Designing an antibody Fv against a DUF7296 protein

Our target is a DUF7296 domain-containing protein from Bacillales, possibly a single domain of it. The site is a helix and the long loop that follows, where acidic side chains mingle with aromatic and aliphatic ones.

Here is the target: MSLKYYTAHQNNSGGYFIQNNDVRETVIIQANNVEDALKKLEMITEDYSEYCPCCGERWSEYWDDEDGTEQPMIYGENVYETSPTMFRESAIIYHADGRKEIVVHESKGDI

And here is the starting Fv: VH: QVQLQQPGAEVVKPGASVRLSCKASGYGLHKKARNWVKQRPGQGLEWIGNIYPANNVVNHNEKFKSKATLTADTSSSTAYMQLSSLTSDDSAVYYCARRSHVYRVLDYWGQGTTLTVSS VL: DVQMTQSPASLSVSVGETVTITCRASENIGRRLAWYQQKQGKSPQLLVYAVKRKKAGVPSRFSGSGSGTQYSLKINSLQSEDFGSYYCQHFNEGSRTFGSGTKLEIK

Numbering runs sequentially along each chain. Binder residues carry VH or VL, and all others belong to the target. Nothing here is measured in a lab: the structures and the effect of every mutation are computed. Each mutant is built on the best design so far, the incumbent, and compared with it.

1. We begin with VH H101F and VL R32K, which probably leave the binder, as modelled, holding the target far less tightly. In the starting design, VH His101 hydrogen-bonds to Thr45 and Ser49, and VL Arg32 forms a salt bridge with Glu61. Phenylalanine cannot make those hydrogen bonds, but the mutant cannot be placed reliably on the target, so the cause stays open. The starting design remains.

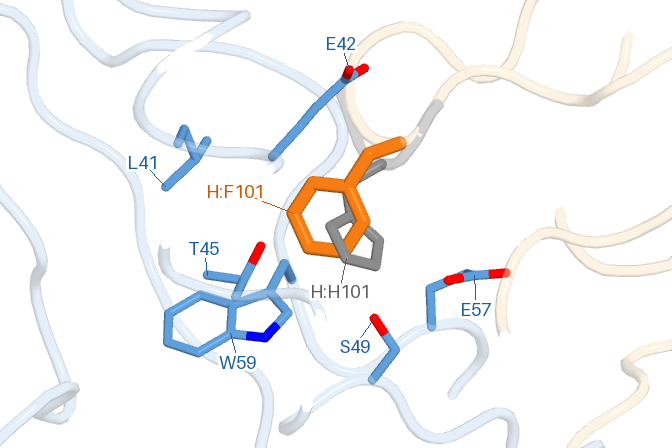
VH H101F near Thr45, Ser49 and Trp59, with the old side chain gray, the new one orange and target residues blue. Dashes in these pictures mark polar contacts in a single prediction; the text counts only contacts that most of the models share.

2. VH Y103R, in CDR-H3, is expected to raise affinity. The tyrosine lies against Tyr62, Trp63 and Glu66, whereas the arginine rests on Leu38 of the helix. Next door, VH Arg104 gains a salt bridge with Glu61, though VH Lys32 loses its bridge to Glu42. Added positive charge plausibly suits this acidic surface. This mutant becomes the incumbent.

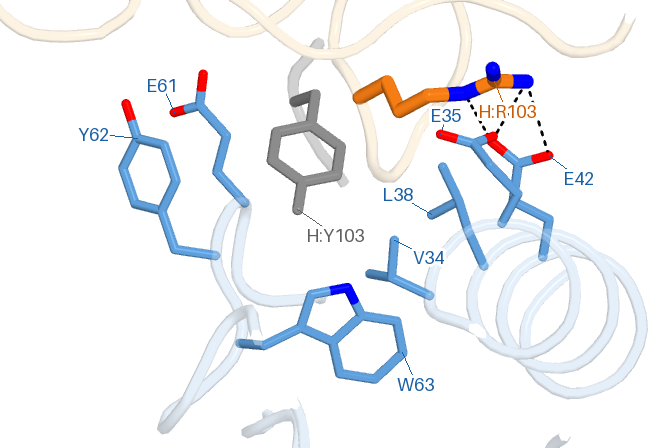
VH Y103R with Leu38, Glu42, Tyr62 and Trp63.

3. The predicted binding call for VH K32Y with VL G94K is a large gain. In CDR-H1, the tyrosine replaces a salt bridge to Glu46 with a hydrogen bond and packing, and neighboring VH Lys31 gains contacts with Glu46, Asp47 and Ser49. VL Lys94, like the glycine before it, only grazes the target. A better seated CDR-H1 may be the reason, but neither mutation is tested alone. We carry both forward.

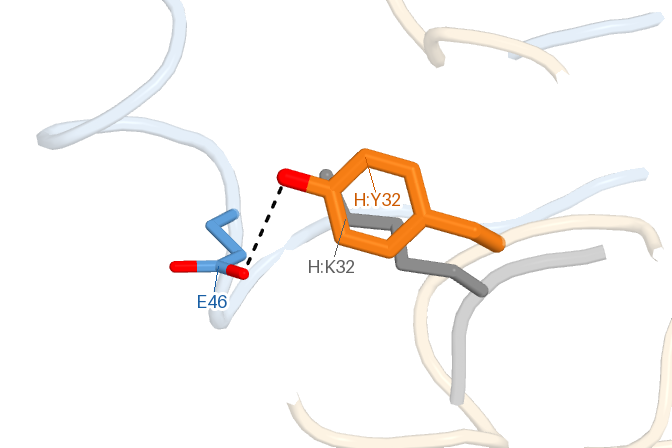
VH K32Y beside Glu46.

4. The computed outcome of VH R103I is a less stable complex. Isoleucine rests on Leu38 just as arginine does, while VH Lys31 and VH Tyr52 lose hydrogen bonds to Ser49. We can infer that arginine offers something beyond hydrophobic contact, perhaps its charge. The incumbent stays.

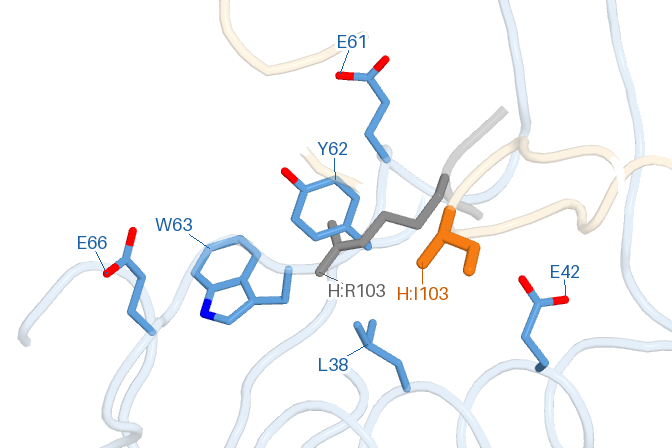
VH R103I with Leu38, Glu42 and Glu61.

5. Following VH R104K and VL R31K, predicted binding is reduced. VH Lys104 keeps the hydrogen bond to the Trp59 backbone but loses contact with Glu61, and VL Lys31 gives up the arginine's packing against Tyr62. Both charges are preserved, so side-chain shape seems to matter at one or both positions. Neither mutation is kept.

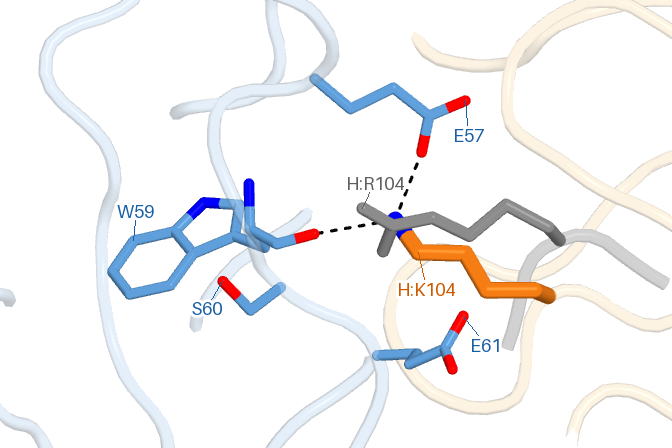
VH R104K with Glu57, Trp59 and Glu61.

6. VH H101G with VL R31Q probably leaves the modelled binder much more loosely attached. VH His101 nestles among Glu42, Thr45, Glu46, Ser49 and Trp59, where glycine manages only a backbone hydrogen bond to Glu42. VL Gln31 still touches Tyr62 but carries no charge. Both the emptied niche and the missing charge could contribute, and we keep the incumbent.

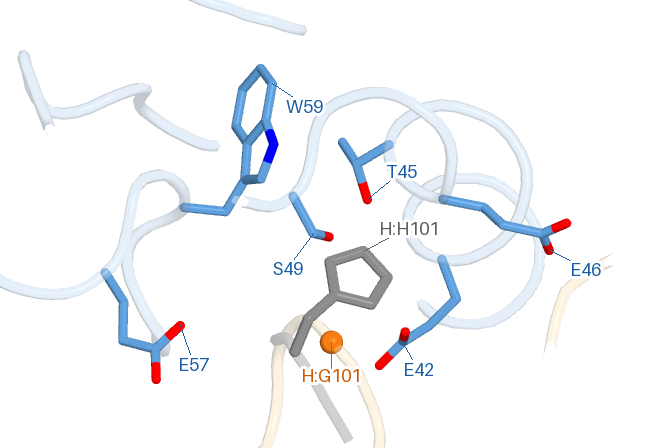
VH H101G amid Glu42, Thr45, Glu46, Ser49 and Trp59.

7. VH K31G and VH N59H together are expected to lower affinity. Glycine gives up the lysine's salt bridge with Asp47, its packing against Glu46 and its backbone hydrogen bond to Ser49. In CDR-H2, VH His59 preserves the hydrogen bond to Tyr51 and adds packing. The visible losses lie mainly around CDR-H1 and VH Tyr52, though we cannot separate the mutations. Both are dropped.

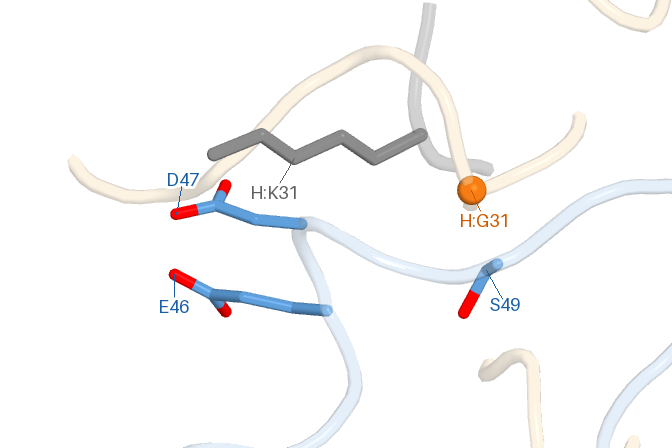
VH K31G beside Glu46, Asp47 and Ser49.

8. For VH V57I with VL E93P, the computed call is a large loss. Isoleucine covers Tyr51 and Pro53 as valine does. In CDR-L3, VL Glu93 hydrogen-bonds to Tyr51 through its backbone and also to the backbone of Glu57, whereas proline merely leans on Tyr51. Its rigid ring may fit poorly, or the larger isoleucine may crowd the loop. The incumbent holds.

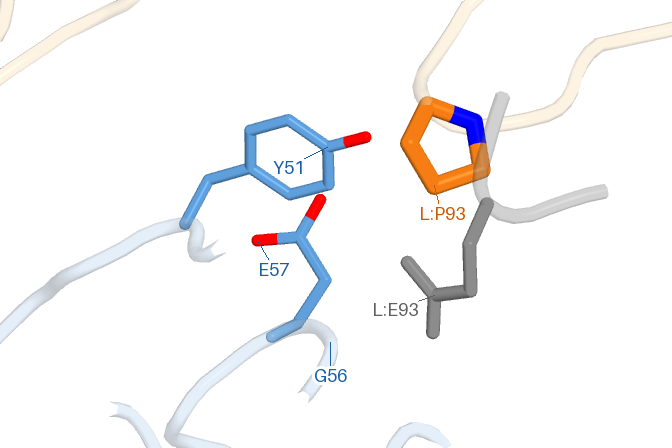
VL E93P with Tyr51, Gly56 and Glu57.

9. The predicted outcome of VL R53G with VL E93Q is a complex about as stable as before. Glycine loses the arginine's hydrogen bond to the Glu66 backbone. Glutamine keeps the bond to the Glu57 backbone, loses the one to Tyr51, and removes a negative charge near Glu61. These changes may be minor or may cancel. Neither is carried forward.

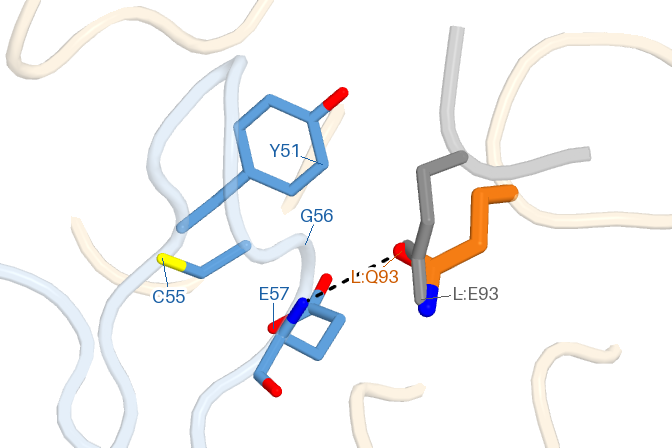
VL E93Q with Tyr51, Cys55, Gly56 and Glu57.

10. Following VH R104H and VL R53Y, modelled binding is enhanced. Histidine retains the contacts with Glu57 and the Trp59 backbone, and touches Ser60 instead of Glu61. In CDR-L2, the tyrosine spreads across Val34, Glu35 and Glu66, hydrogen-bonding to the last. VH Val102 also gains a backbone-to-backbone hydrogen bond with Glu61. Broader packing may explain the gain, and the pair enters the incumbent.

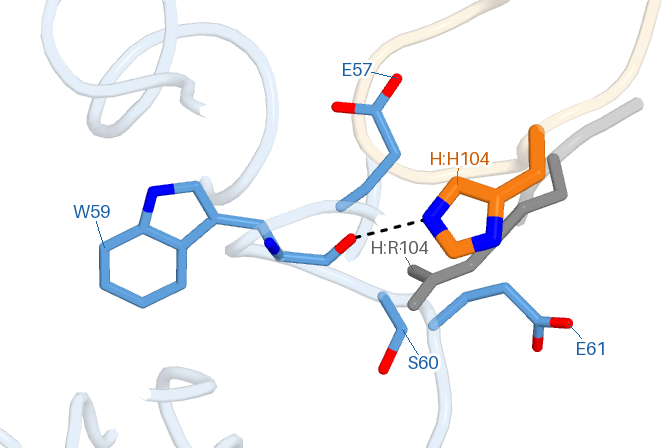
VH R104H with Glu57, Trp59, Ser60 and Glu61.

11. VL R31E, by prediction, probably leaves the binder gripping far less tightly. In this incumbent, VL Arg31 of CDR-L1 forms salt bridges with Glu61 and Glu66 and lies against Tyr62. Glutamate finds no lasting contact, presumably because those acids repel it. The arginine stays.

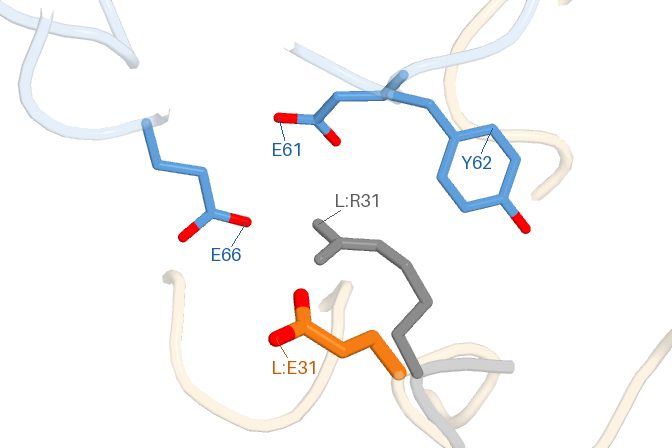
VL R31E near Glu61, Tyr62 and Glu66.

12. VH V57I with VH H104D is expected to lower affinity sharply. Isoleucine again keeps the valine's partners, but aspartate loses the histidine's hold on Glu57, Trp59 and Ser60. Repulsion from Glu57 is a reasonable inference, although isoleucine, untested alone, may share the blame. We discard both.

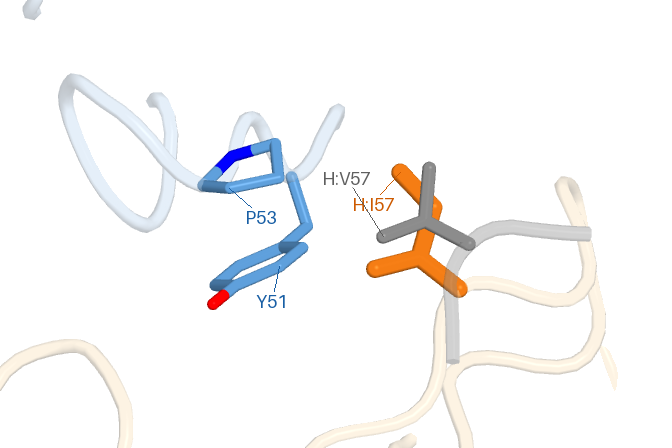
VH V57I against Tyr51 and Pro53.

13. The predicted call for VL R31Q is a large loss. Glutamine only brushes Glu66, and the arginine's salt bridges and Tyr62 contact disappear. Since glutamine is neutral, simply avoiding repulsion appears insufficient at this position. The incumbent is unchanged.

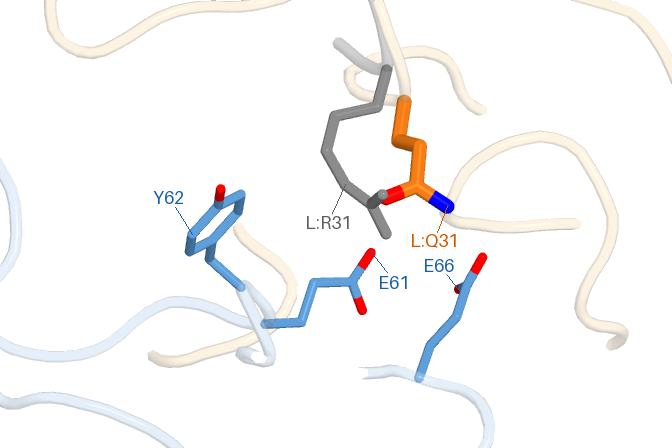
VL R31Q near Glu61, Tyr62 and Glu66.

14. The modelled outcome of VH R99H with VL K94Y is a strongly destabilized complex. Histidine hydrogen-bonds to Glu57, but lacks the arginine's salt bridge there and its packing against Tyr51. The tyrosine trades packing against Pro53 for a hydrogen bond to its backbone. Both mutations remove positive charge, which may cost more than the new bonds repay. Neither is kept.

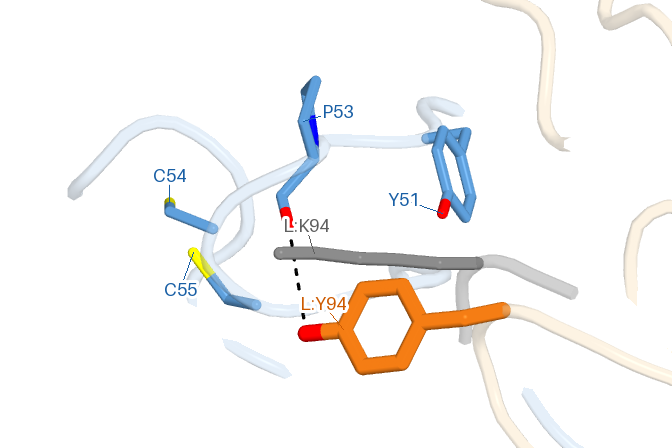
VL K94Y with Tyr51, Pro53, Cys54 and Cys55.

15. Following VL R31F, computed binding is greatly reduced. Phenylalanine only skims Glu61 and does not take over the arginine's place against Tyr62, while VL Tyr53 loses its packing with Glu66. An aromatic ring seems no substitute for the salt bridges, so arginine remains.

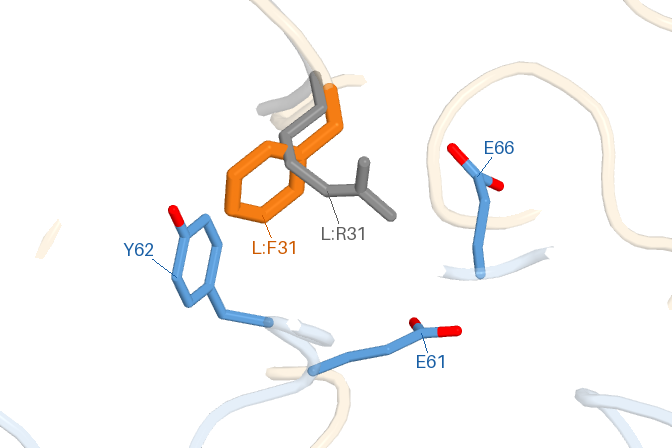
VL R31F near Glu61, Tyr62 and Glu66.

16. VH Y52Q with VL Y49V probably leaves predicted binding far weaker. In the incumbent, VH Tyr52 of CDR-H2 hydrogen-bonds to Ser49 and the Glu50 backbone and lies against Tyr51, while framework residue VL Tyr49 touches Leu38. Smaller side chains might forfeit these contacts, but there is no trustworthy structure of the mutant complex to tell us. Both tyrosines stay.

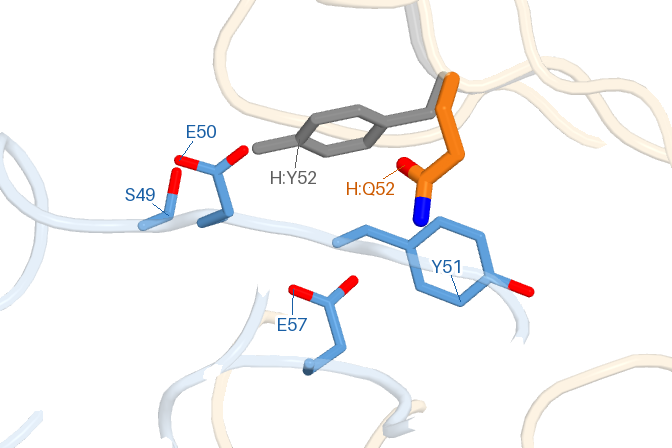
VH Y52Q, laid onto the earlier design's pose, with Ser49, Glu50, Tyr51 and Glu57.

17. VH N59S with VL K52R is expected to lower affinity greatly. The shorter serine loses the asparagine's hydrogen bond to Tyr51. In CDR-L2, arginine gains a salt bridge with Glu66, which the lysine scarcely reaches. Elsewhere, contacts with Pro53, Glu57 and Tyr62 are lost. These changes do not readily explain so large a drop, but they suggest that a new salt bridge guarantees nothing. We keep the incumbent.

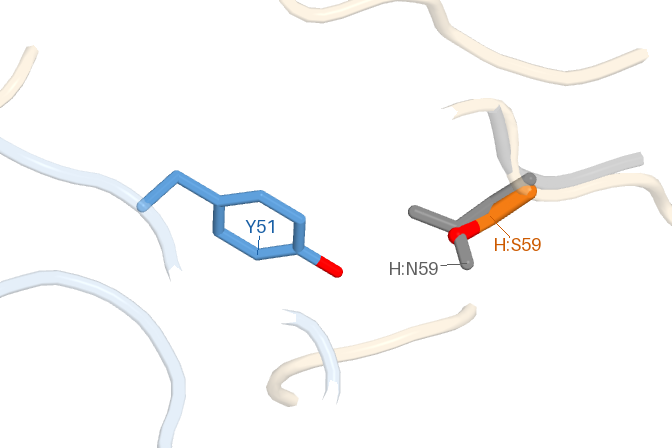
VH N59S beside Tyr51.

18. For VH Y52F with VH R103L, the computed call is a large loss. Lacking the hydroxyl, phenylalanine still touches Tyr51 but drops the hydrogen bonds to Ser49 and Glu50. Leucine stays on Leu38 and makes a backbone hydrogen bond to Glu42, but loses the salt bridge that arginine now forms there. Either polar loss could matter, and neither mutation is kept.

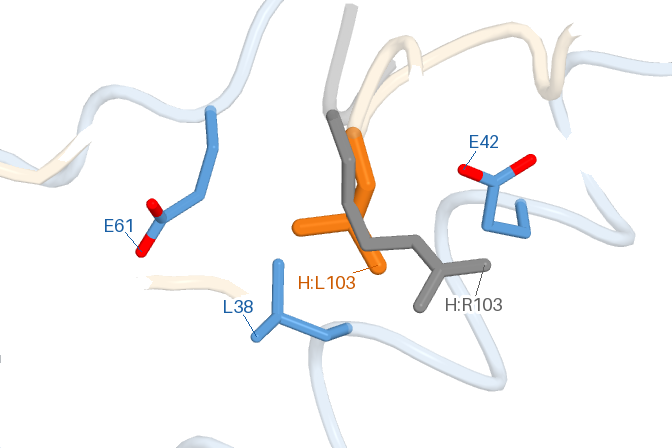
VH R103L with Leu38, Glu42 and Glu61.

The best design overall is therefore mutant 10, which carries VH K32Y, Y103R and R104H together with VL R53Y and G94K. It is predicted to bind far better than the starting design, and its interface is modelled with confidence.

Here is its sequence: VH: QVQLQQPGAEVVKPGASVRLSCKASGYGLHKYARNWVKQRPGQGLEWIGNIYPANNVVNHNEKFKSKATLTADTSSSTAYMQLSSLTSDDSAVYYCARRSHVRHVLDYWGQGTTLTVSS VL: DVQMTQSPASLSVSVGETVTITCRASENIGRRLAWYQQKQGKSPQLLVYAVKYKKAGVPSRFSGSGSGTQYSLKINSLQSEDFGSYYCQHFNEKSRTFGSGTKLEIK

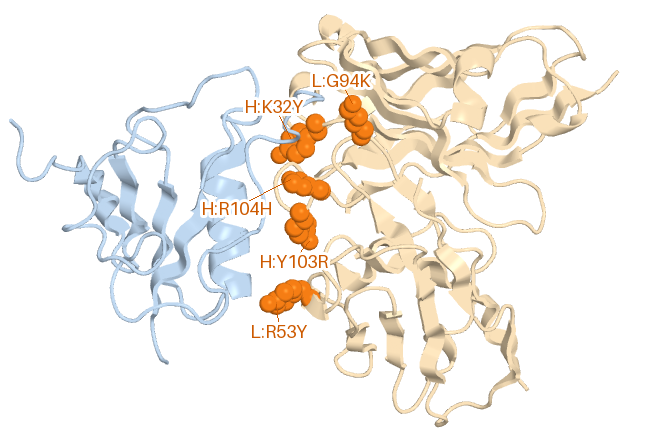
The whole final complex, with the target pale blue, the binder pale orange and side chains that differ from the start as orange spheres.

So what does this target want from a binder? Most clearly, the predictions favor arginine where it can both pack and meet an acid: at VL 31, against Glu61, Tyr62 and Glu66, and at VH 103, against Leu38 and Glu42. Single mutations support both choices.

The remaining advice rests on paired mutations and is less certain. In CDR-H3, the predictions favor VH Arg99 by Glu57, VH His101 by Thr45, and VH His104 by the Trp59 backbone. They favor tyrosines that both pack and hydrogen-bond, at VH 32, VH 52 and VL 53. Along the target's loop, they favor lysines at VH 31 and VL 94, valine at VH 57, asparagine at VH 59, and a hydrogen-bonding residue such as glutamate or glutamine at VL 93.

The predictions disfavor acids at VL 31 and VH 104, neutral replacements for the key arginines, glycine at VH 31 or VH 101, and proline at VL 93. Even mutants that swap arginine for lysine fare worse, so this surface appears to want positive charge delivered with the shape and hydrogen bonds that fit each spot.